# Mutational analysis of a minibinder against a DUF1330 protein

The binder covers a surface where a helical stretch meets an exposed β-strand on the target, a DUF1330 domain-containing protein from Chloroflexota. All structures and binding effects described here, however plausible, are computed rather than measured.

Target sequence: MLITPSHRIMIMYDIHPDKHEEYYQYVLGEFVPELQKMGLYMIYAWQVYGENQPERFVEFVCESATILKNALLSPEFQQAEERLKEYTLNYRRKVVIFKNRPQV

Starting binder sequence: DLLERLARRMGAEAVEESGGKSLRIRLPISEAVRLVQESPGPSPEEVARAMRELERVAEVIARNYFRRLRELEERQ

In silico complex, binder last:
Amino acid sequence: MLITPSHRIMIMYDIHPDKHEEYYQYVLGEFVPELQKMGLYMIYAWQVYGENQPERFVEFVCESATILKNALLSPEFQQAEERLKEYTLNYRRKVVIFKNRPQV
Amino acid sequence: DLLERLARRMGAEAVEESGGKSLRIRLPISEAVRLVQESPGPSPEEVARAMRELERVAEVIARNYFRRLRELEERQ
């Protein structure tokens, strides 16, 4: 049995306090469905509480590094990300690509 | 008691990161996406309001967690 590691995009931000409703309308109606069309599937949405202020942490996975790289370079993803930033503060993104081909 | 059961149902996890402890609570965003897109029921505004209410529940769970953590720190 072969288990393929997941490639991930992790997005972290605060929801803009004056745009909470607009944030949810965009994320639920457009952002998540648009990323799904690109092959990026949300597996978690976390609300994180710590010593600082709370933040939203969302994780998307995809089946291959090629899918991830093509999405990140696409104008569709870049436009979707810029719109998400309109409804958020302190926006950060982290990409994890797993390389499972060790040298022989 | 009740807050512990809610925390478990919401998938609350304690996480140790560089500088302190945090609590993360899972929000059902994938389920909300389906409600907005496939249901003839609630409006997007109603779904957004429901997500806001879940955030408030998560806040109570987190406040309780950090209150208990502080009580342990004061036991010296």

On the target, the helical part of the site runs from His20 to Pro33 and the strand from Met42 to Tyr49, with Arg56 on another strand. The 76-residue binder pairs its second strand with this edge and lays its second and third helices against the adjoining side chains. Each design is compared with the template, the best sequence up to that point.

## 1. L27M

Binder Leu27, in the loop after the second strand, forms a backbone hydrogen bond with target Ala45 and rests against Gln47. When L27M is modeled, the stability of the complex is essentially unaffected, and the template stays.

Methionine keeps both interactions and adds side-chain contact with Ala45. Exchanging one similarly sized hydrophobic residue for another probably changes too little to register here.

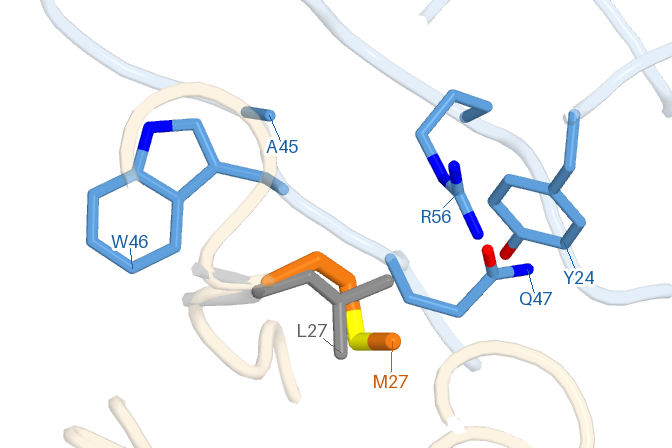
L27M near target Ala45, Trp46 and Gln47, with the old side chain in gray, the new one in orange and target residues in blue. In every panel, a dashed line is a polar contact in that particular model; the text counts only contacts that most of the models share.

## 2. S22D

Binder Ser22, in the loop before the second strand, only grazes target Val48, Tyr49 and Gly50. The predicted call for S22D is better binding, and Asp22 enters the template.

Aspartate makes similarly faint contact with target Tyr49, Gly50 and Glu51, so the contacts do not explain the gain. Aspartate often suits turns and may help position the strand that follows.

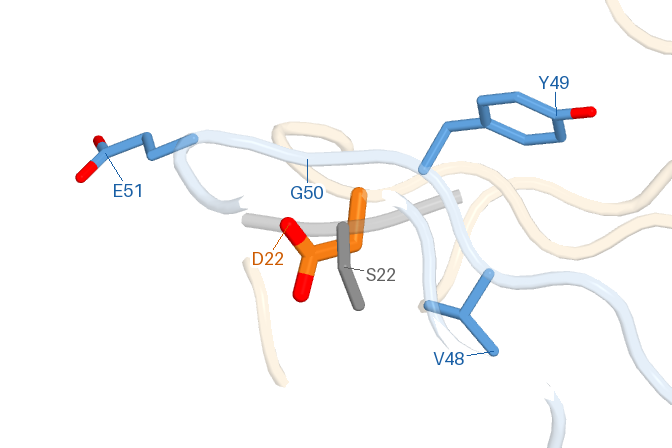
S22D beside target Val48, Tyr49, Gly50 and Glu51.

## 3. K21Y+V47W

Binder Lys21, in the same loop, brushes target Tyr49 and Gly50, while Val47, in the third helix, sits against target Leu28. Against the template, K21Y+V47W likely loses on binding by a wide margin and is discarded.

The binder shifts, and neither new residue keeps steady contact with the target. Binder Ile25, Val36 and Arg52 also lose their contacts with target Tyr49, Leu28 and Tyr24, respectively. Tryptophan may be too bulky for the space beside Leu28, but neither mutation is examined alone.

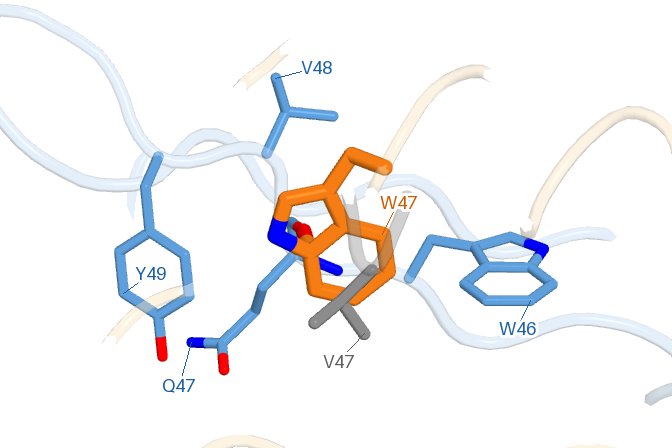
V47W with target Trp46, Gln47, Val48 and Tyr49, the old binder superposed on the new pose.

## 4. V36F

Binder Val36, in the second helix, also contacts target Leu28. When V36F is modeled, the complex is about as stable as before, so valine stays.

Phenylalanine retains Leu28 and extends to target Gln25 and Gly29. The position appears open enough for a ring, although the extra contact brings no evident return.

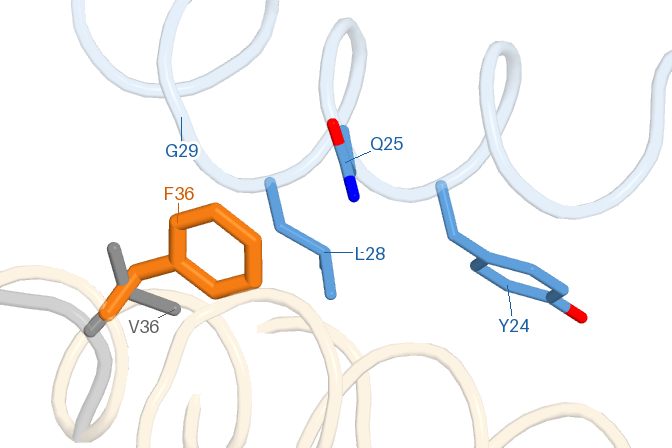
V36F alongside target Gln25, Leu28 and Gly29.

## 5. R24F+A32G

Binder Arg24, in the second strand, lies over target Trp46 and Val48, and Ala32, in the second helix, meets target Leu28. For R24F+A32G, the computed call is no appreciable difference, and neither mutation is kept.

Phe24 preserves the arginine's contacts and adds target Phe57 and Val104, whereas Gly32 hardly reaches Leu28. Binder Glu55 also gains packing against target His20. A hydrophobic gain at one position could offset a loss at the other, or both mutations could be neutral.

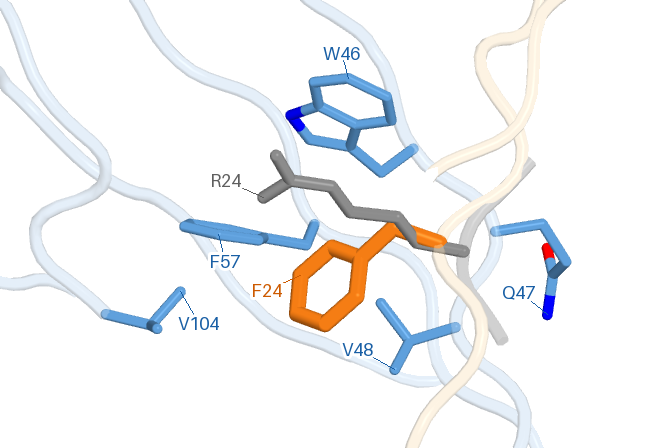
R24F with target Trp46, Val48, Phe57 and Val104.

## 6. L27M+S30R

In the template, binder Leu27 hydrogen-bonds to the backbone of target Ala45, and Ser30, in the second helix, just reaches target Met42. Against this template, L27M+S30R likely wins on binding, and both mutations are carried forward with Asp22.

Met27 keeps the hydrogen bond and contacts Ala45 and Gln47, while Arg30 leans on Met42. Elsewhere, binder Asp22 settles against target Gly50 and Ile29 against target Tyr24. The earlier tie for L27M suggests a role for the longer side chain at position 30. However, S30R is never examined alone, and the benefit may need the combination.

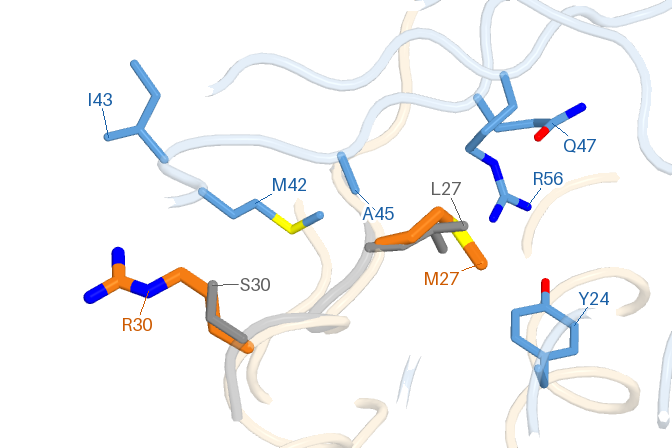
L27M+S30R near target Met42, Ala45 and Gln47.

## 7. R26N

Binder Arg26, in the second strand, lies against target Tyr44 and Trp46. When R26N is modeled, the complex is severely destabilized, and arginine is retained.

No reliable binding arrangement emerges, so new contacts cannot be assigned. Arginine's long chain and flat, charged tip suit aromatic surfaces. Asparagine is probably too short to cover these rings and is also less favorable in a strand.

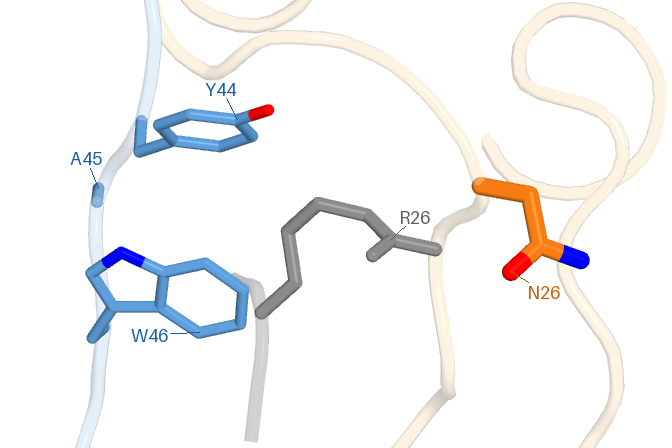
R26N near target Tyr44 and Trp46, with the variant superposed on the earlier pose.

## 8. Q37D

Binder Gln37, in the second helix, makes only marginal contact with target Pro33. The predicted call for Q37D is far worse binding, and the template is unchanged.

The variant cannot be placed on the target with confidence, a result that so slight a contact does not explain. Aspartate is a poor helix former and may disturb the helix that presents binder Val33 and Val36.

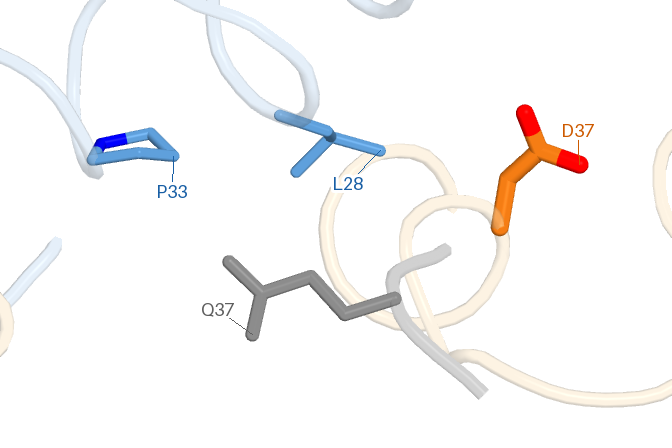
Q37D with target Leu28 and Pro33, the variant overlaid on the earlier pose.

## 9. E55R

Binder Glu55, in the third helix, hydrogen-bonds to target His20 and Tyr24, rests against the Tyr24 ring and forms a salt bridge with Arg56. Against the template, E55R likely loses heavily on binding and is dropped.

The model finds no dependable pose. Reversing the charge presumably replaces attraction to Arg56 with repulsion and removes the carboxylate that accepts the hydrogen bonds.

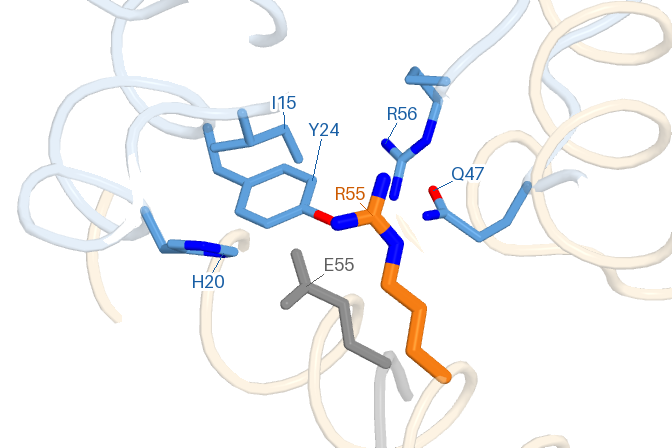
E55R among target His20, Tyr24 and Arg56, with the variant superposed on the earlier pose.

## 10. A32F

Binder Ala32 presents its methyl group to target Leu28. When A32F is modeled, the complex is strongly destabilized, so alanine stays.

The binder's placement becomes uncertain. Since glycine is tolerated here alongside R24F, the likely problem is size: a ring may not fit where the second helix closely approaches the target.

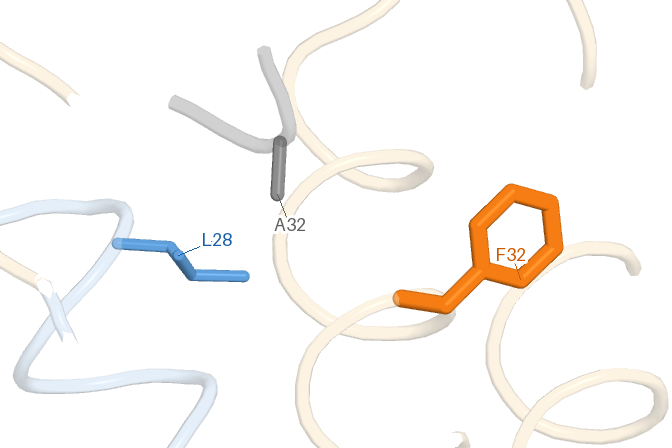
A32F beside target Leu28, with the variant overlaid on the earlier pose.

## 11. L23I

Binder Leu23, at the start of the second strand, forms a backbone hydrogen bond with target Tyr49. For L23I, the computed call is no real difference, and leucine remains.

Isoleucine makes the same bond. Because the interaction uses main-chain atoms, either strand-compatible hydrophobic residue apparently serves.

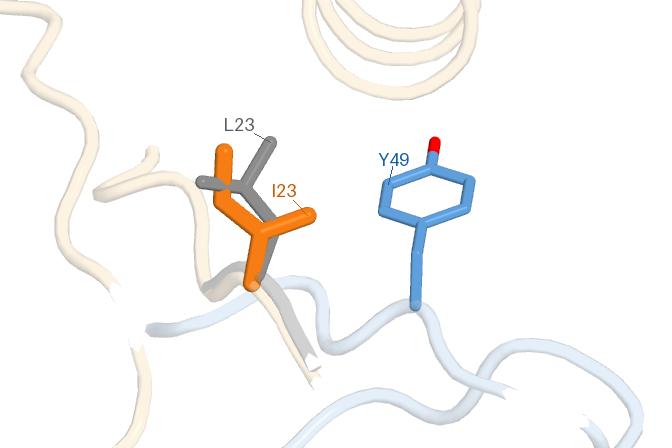
L23I next to target Tyr49.

## 12. R26N+S43T

Binder Arg26 covers target Tyr44 and Trp46, whereas Ser43, in a binder loop, has no persistent contact with the target. Against the template, R26N+S43T likely loses on binding by a large margin, and both mutations are set aside.

The model again yields no trustworthy arrangement. R26N alone has the same effect and probably accounts for this one. Threonine provides no rescue, and its own effect is unknown.

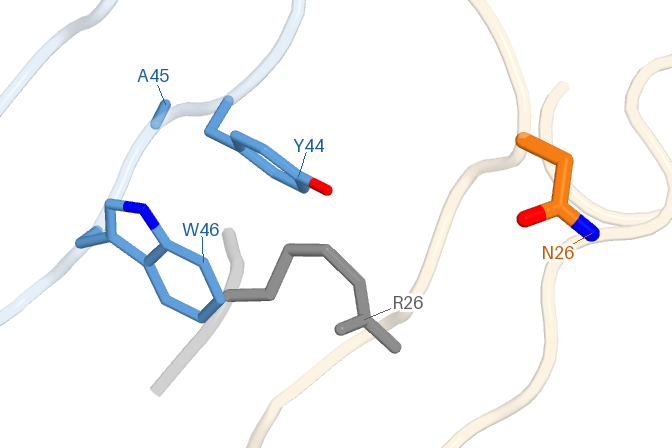
R26N from the double mutant, superposed on the earlier pose near target Tyr44 and Trp46.

## 13. R30N

Binder Arg30 rests against target Met42. When R30N is modeled, the stability of the complex is largely unaffected, and the template keeps arginine.

Asparagine trades that packing for a hydrogen bond to the Met42 backbone. A positive charge thus seems unnecessary, and either way of engaging Met42 may suffice.

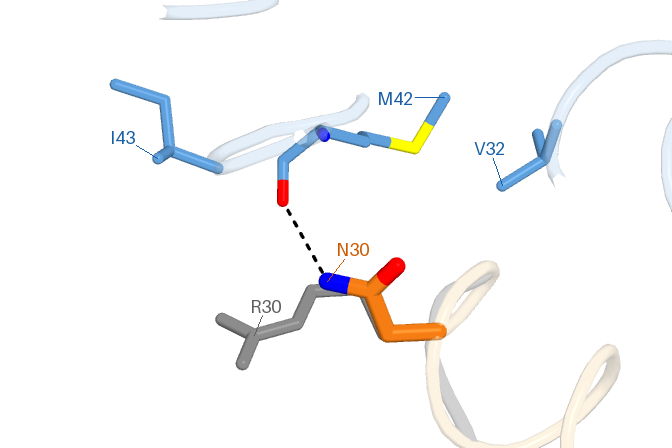
R30N with target Val32, Met42 and Ile43.

## 14. I25M+E45Q

Binder Ile25, in the second strand, hydrogen-bonds to the backbone of target Gln47 and contacts Tyr49. Binder Glu45, in the third helix, skims target Gln25. The predicted call for I25M+E45Q is much worse binding, and neither mutation is adopted.

Both new residues keep their predecessors' contacts, but binder Ile29 loses target Leu28 and binder Ala58 loses target Tyr49. Flexible methionine may brace the strand and neighboring helices less well than β-branched isoleucine, although the lost charge at position 45 could also be responsible.

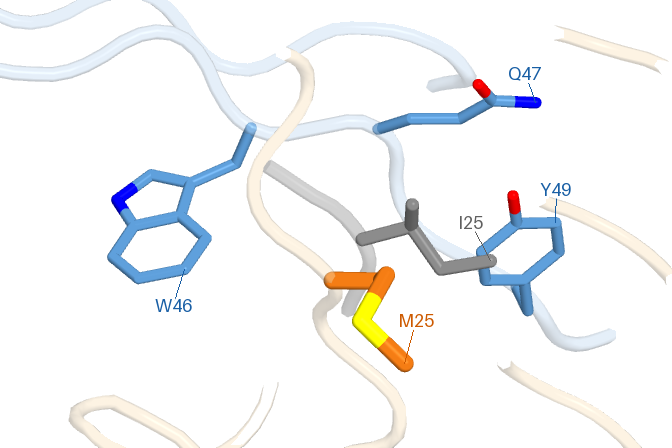
I25M near target Trp46, Gln47 and Tyr49.

## 15. A32Y

Binder Ala32 remains in contact with target Leu28. Against the template, A32Y likely loses badly on binding and is not retained.

As with phenylalanine, no credible pose is obtained. The similar outcome for both rings, with or without a hydroxyl, supports crowding as the cause.

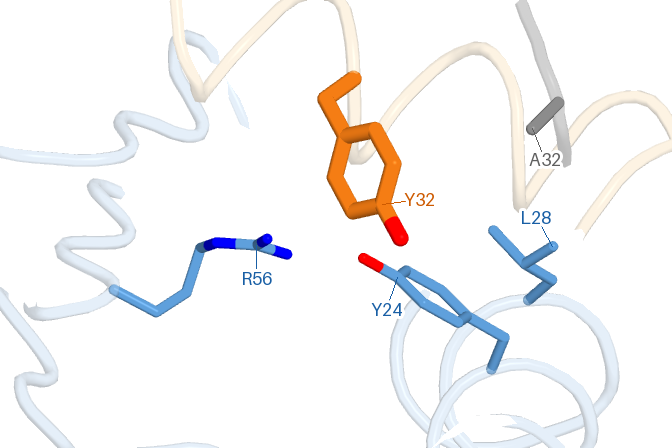
A32Y with target Tyr24, Leu28 and Arg56, the variant superposed on the earlier pose.

## 16. V36L

Binder Val36 touches target Leu28 one helical turn beyond Ala32. When V36L is modeled, the complex is neither noticeably stabilized nor destabilized, and valine stays.

Leucine preserves the Leu28 contact. Together with V36F, this suggests that position 36 accepts hydrophobic side chains of several sizes.

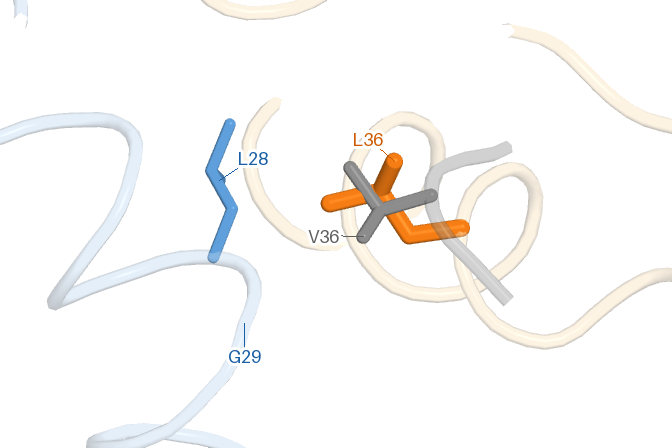
V36L beside target Leu28 and Gly29.

## Final design and interface requirements

The best design overall is design 6, which carries S22D+L27M+S30R. It is predicted to bind better than the starting sequence, and its interface is modeled with confidence.

Final binder sequence: DLLERLARRMGAEAVEESGGKDLRIRMPIREAVRLVQESPGPSPEEVARAMRELERVAEVIARNYFRRLRELEERQ

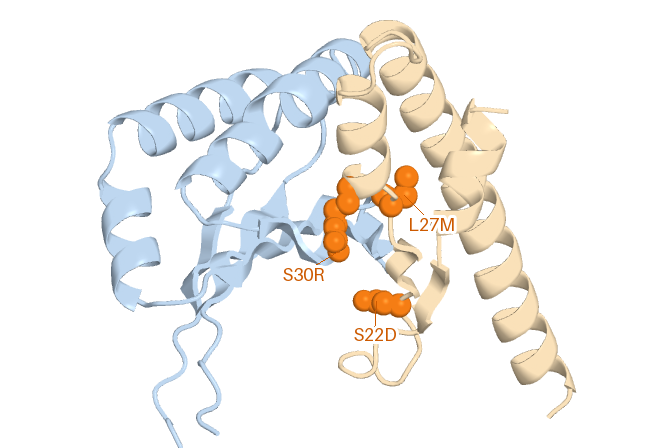
The final complex, with the target in pale blue, the binder in pale orange and the side chains that differ from the start as orange spheres.

The predictions favor a binder that pairs with the target's strand edge, with the backbones of binder residues 23, 25 and 27 bonded to target Tyr49, Gln47 and Ala45. They favor a long arginine at binder position 26 over target Tyr44 and Trp46, and glutamate at 55 facing target His20, Tyr24 and Arg56. Hydrophobic contacts complete the modeled interface: binder Ile29, Ala32, Val33, Val36 and Val47 surround target Leu28, while Ile25, Ala58, Ala62 and Phe66 meet target Tyr49.

At the margins, the models prefer aspartate to serine at binder position 22, and Met27 combined with arginine or asparagine at 30. Position 23 accepts leucine or isoleucine, and position 36 accepts valine, leucine or phenylalanine, whereas position 32 appears to need a small side chain. The predictions argue against aromatic residues at 32, asparagine at 26, aspartate at 37 and charge reversal at 55. They also disfavor K21Y+V47W and I25M+E45Q, although only as pairs.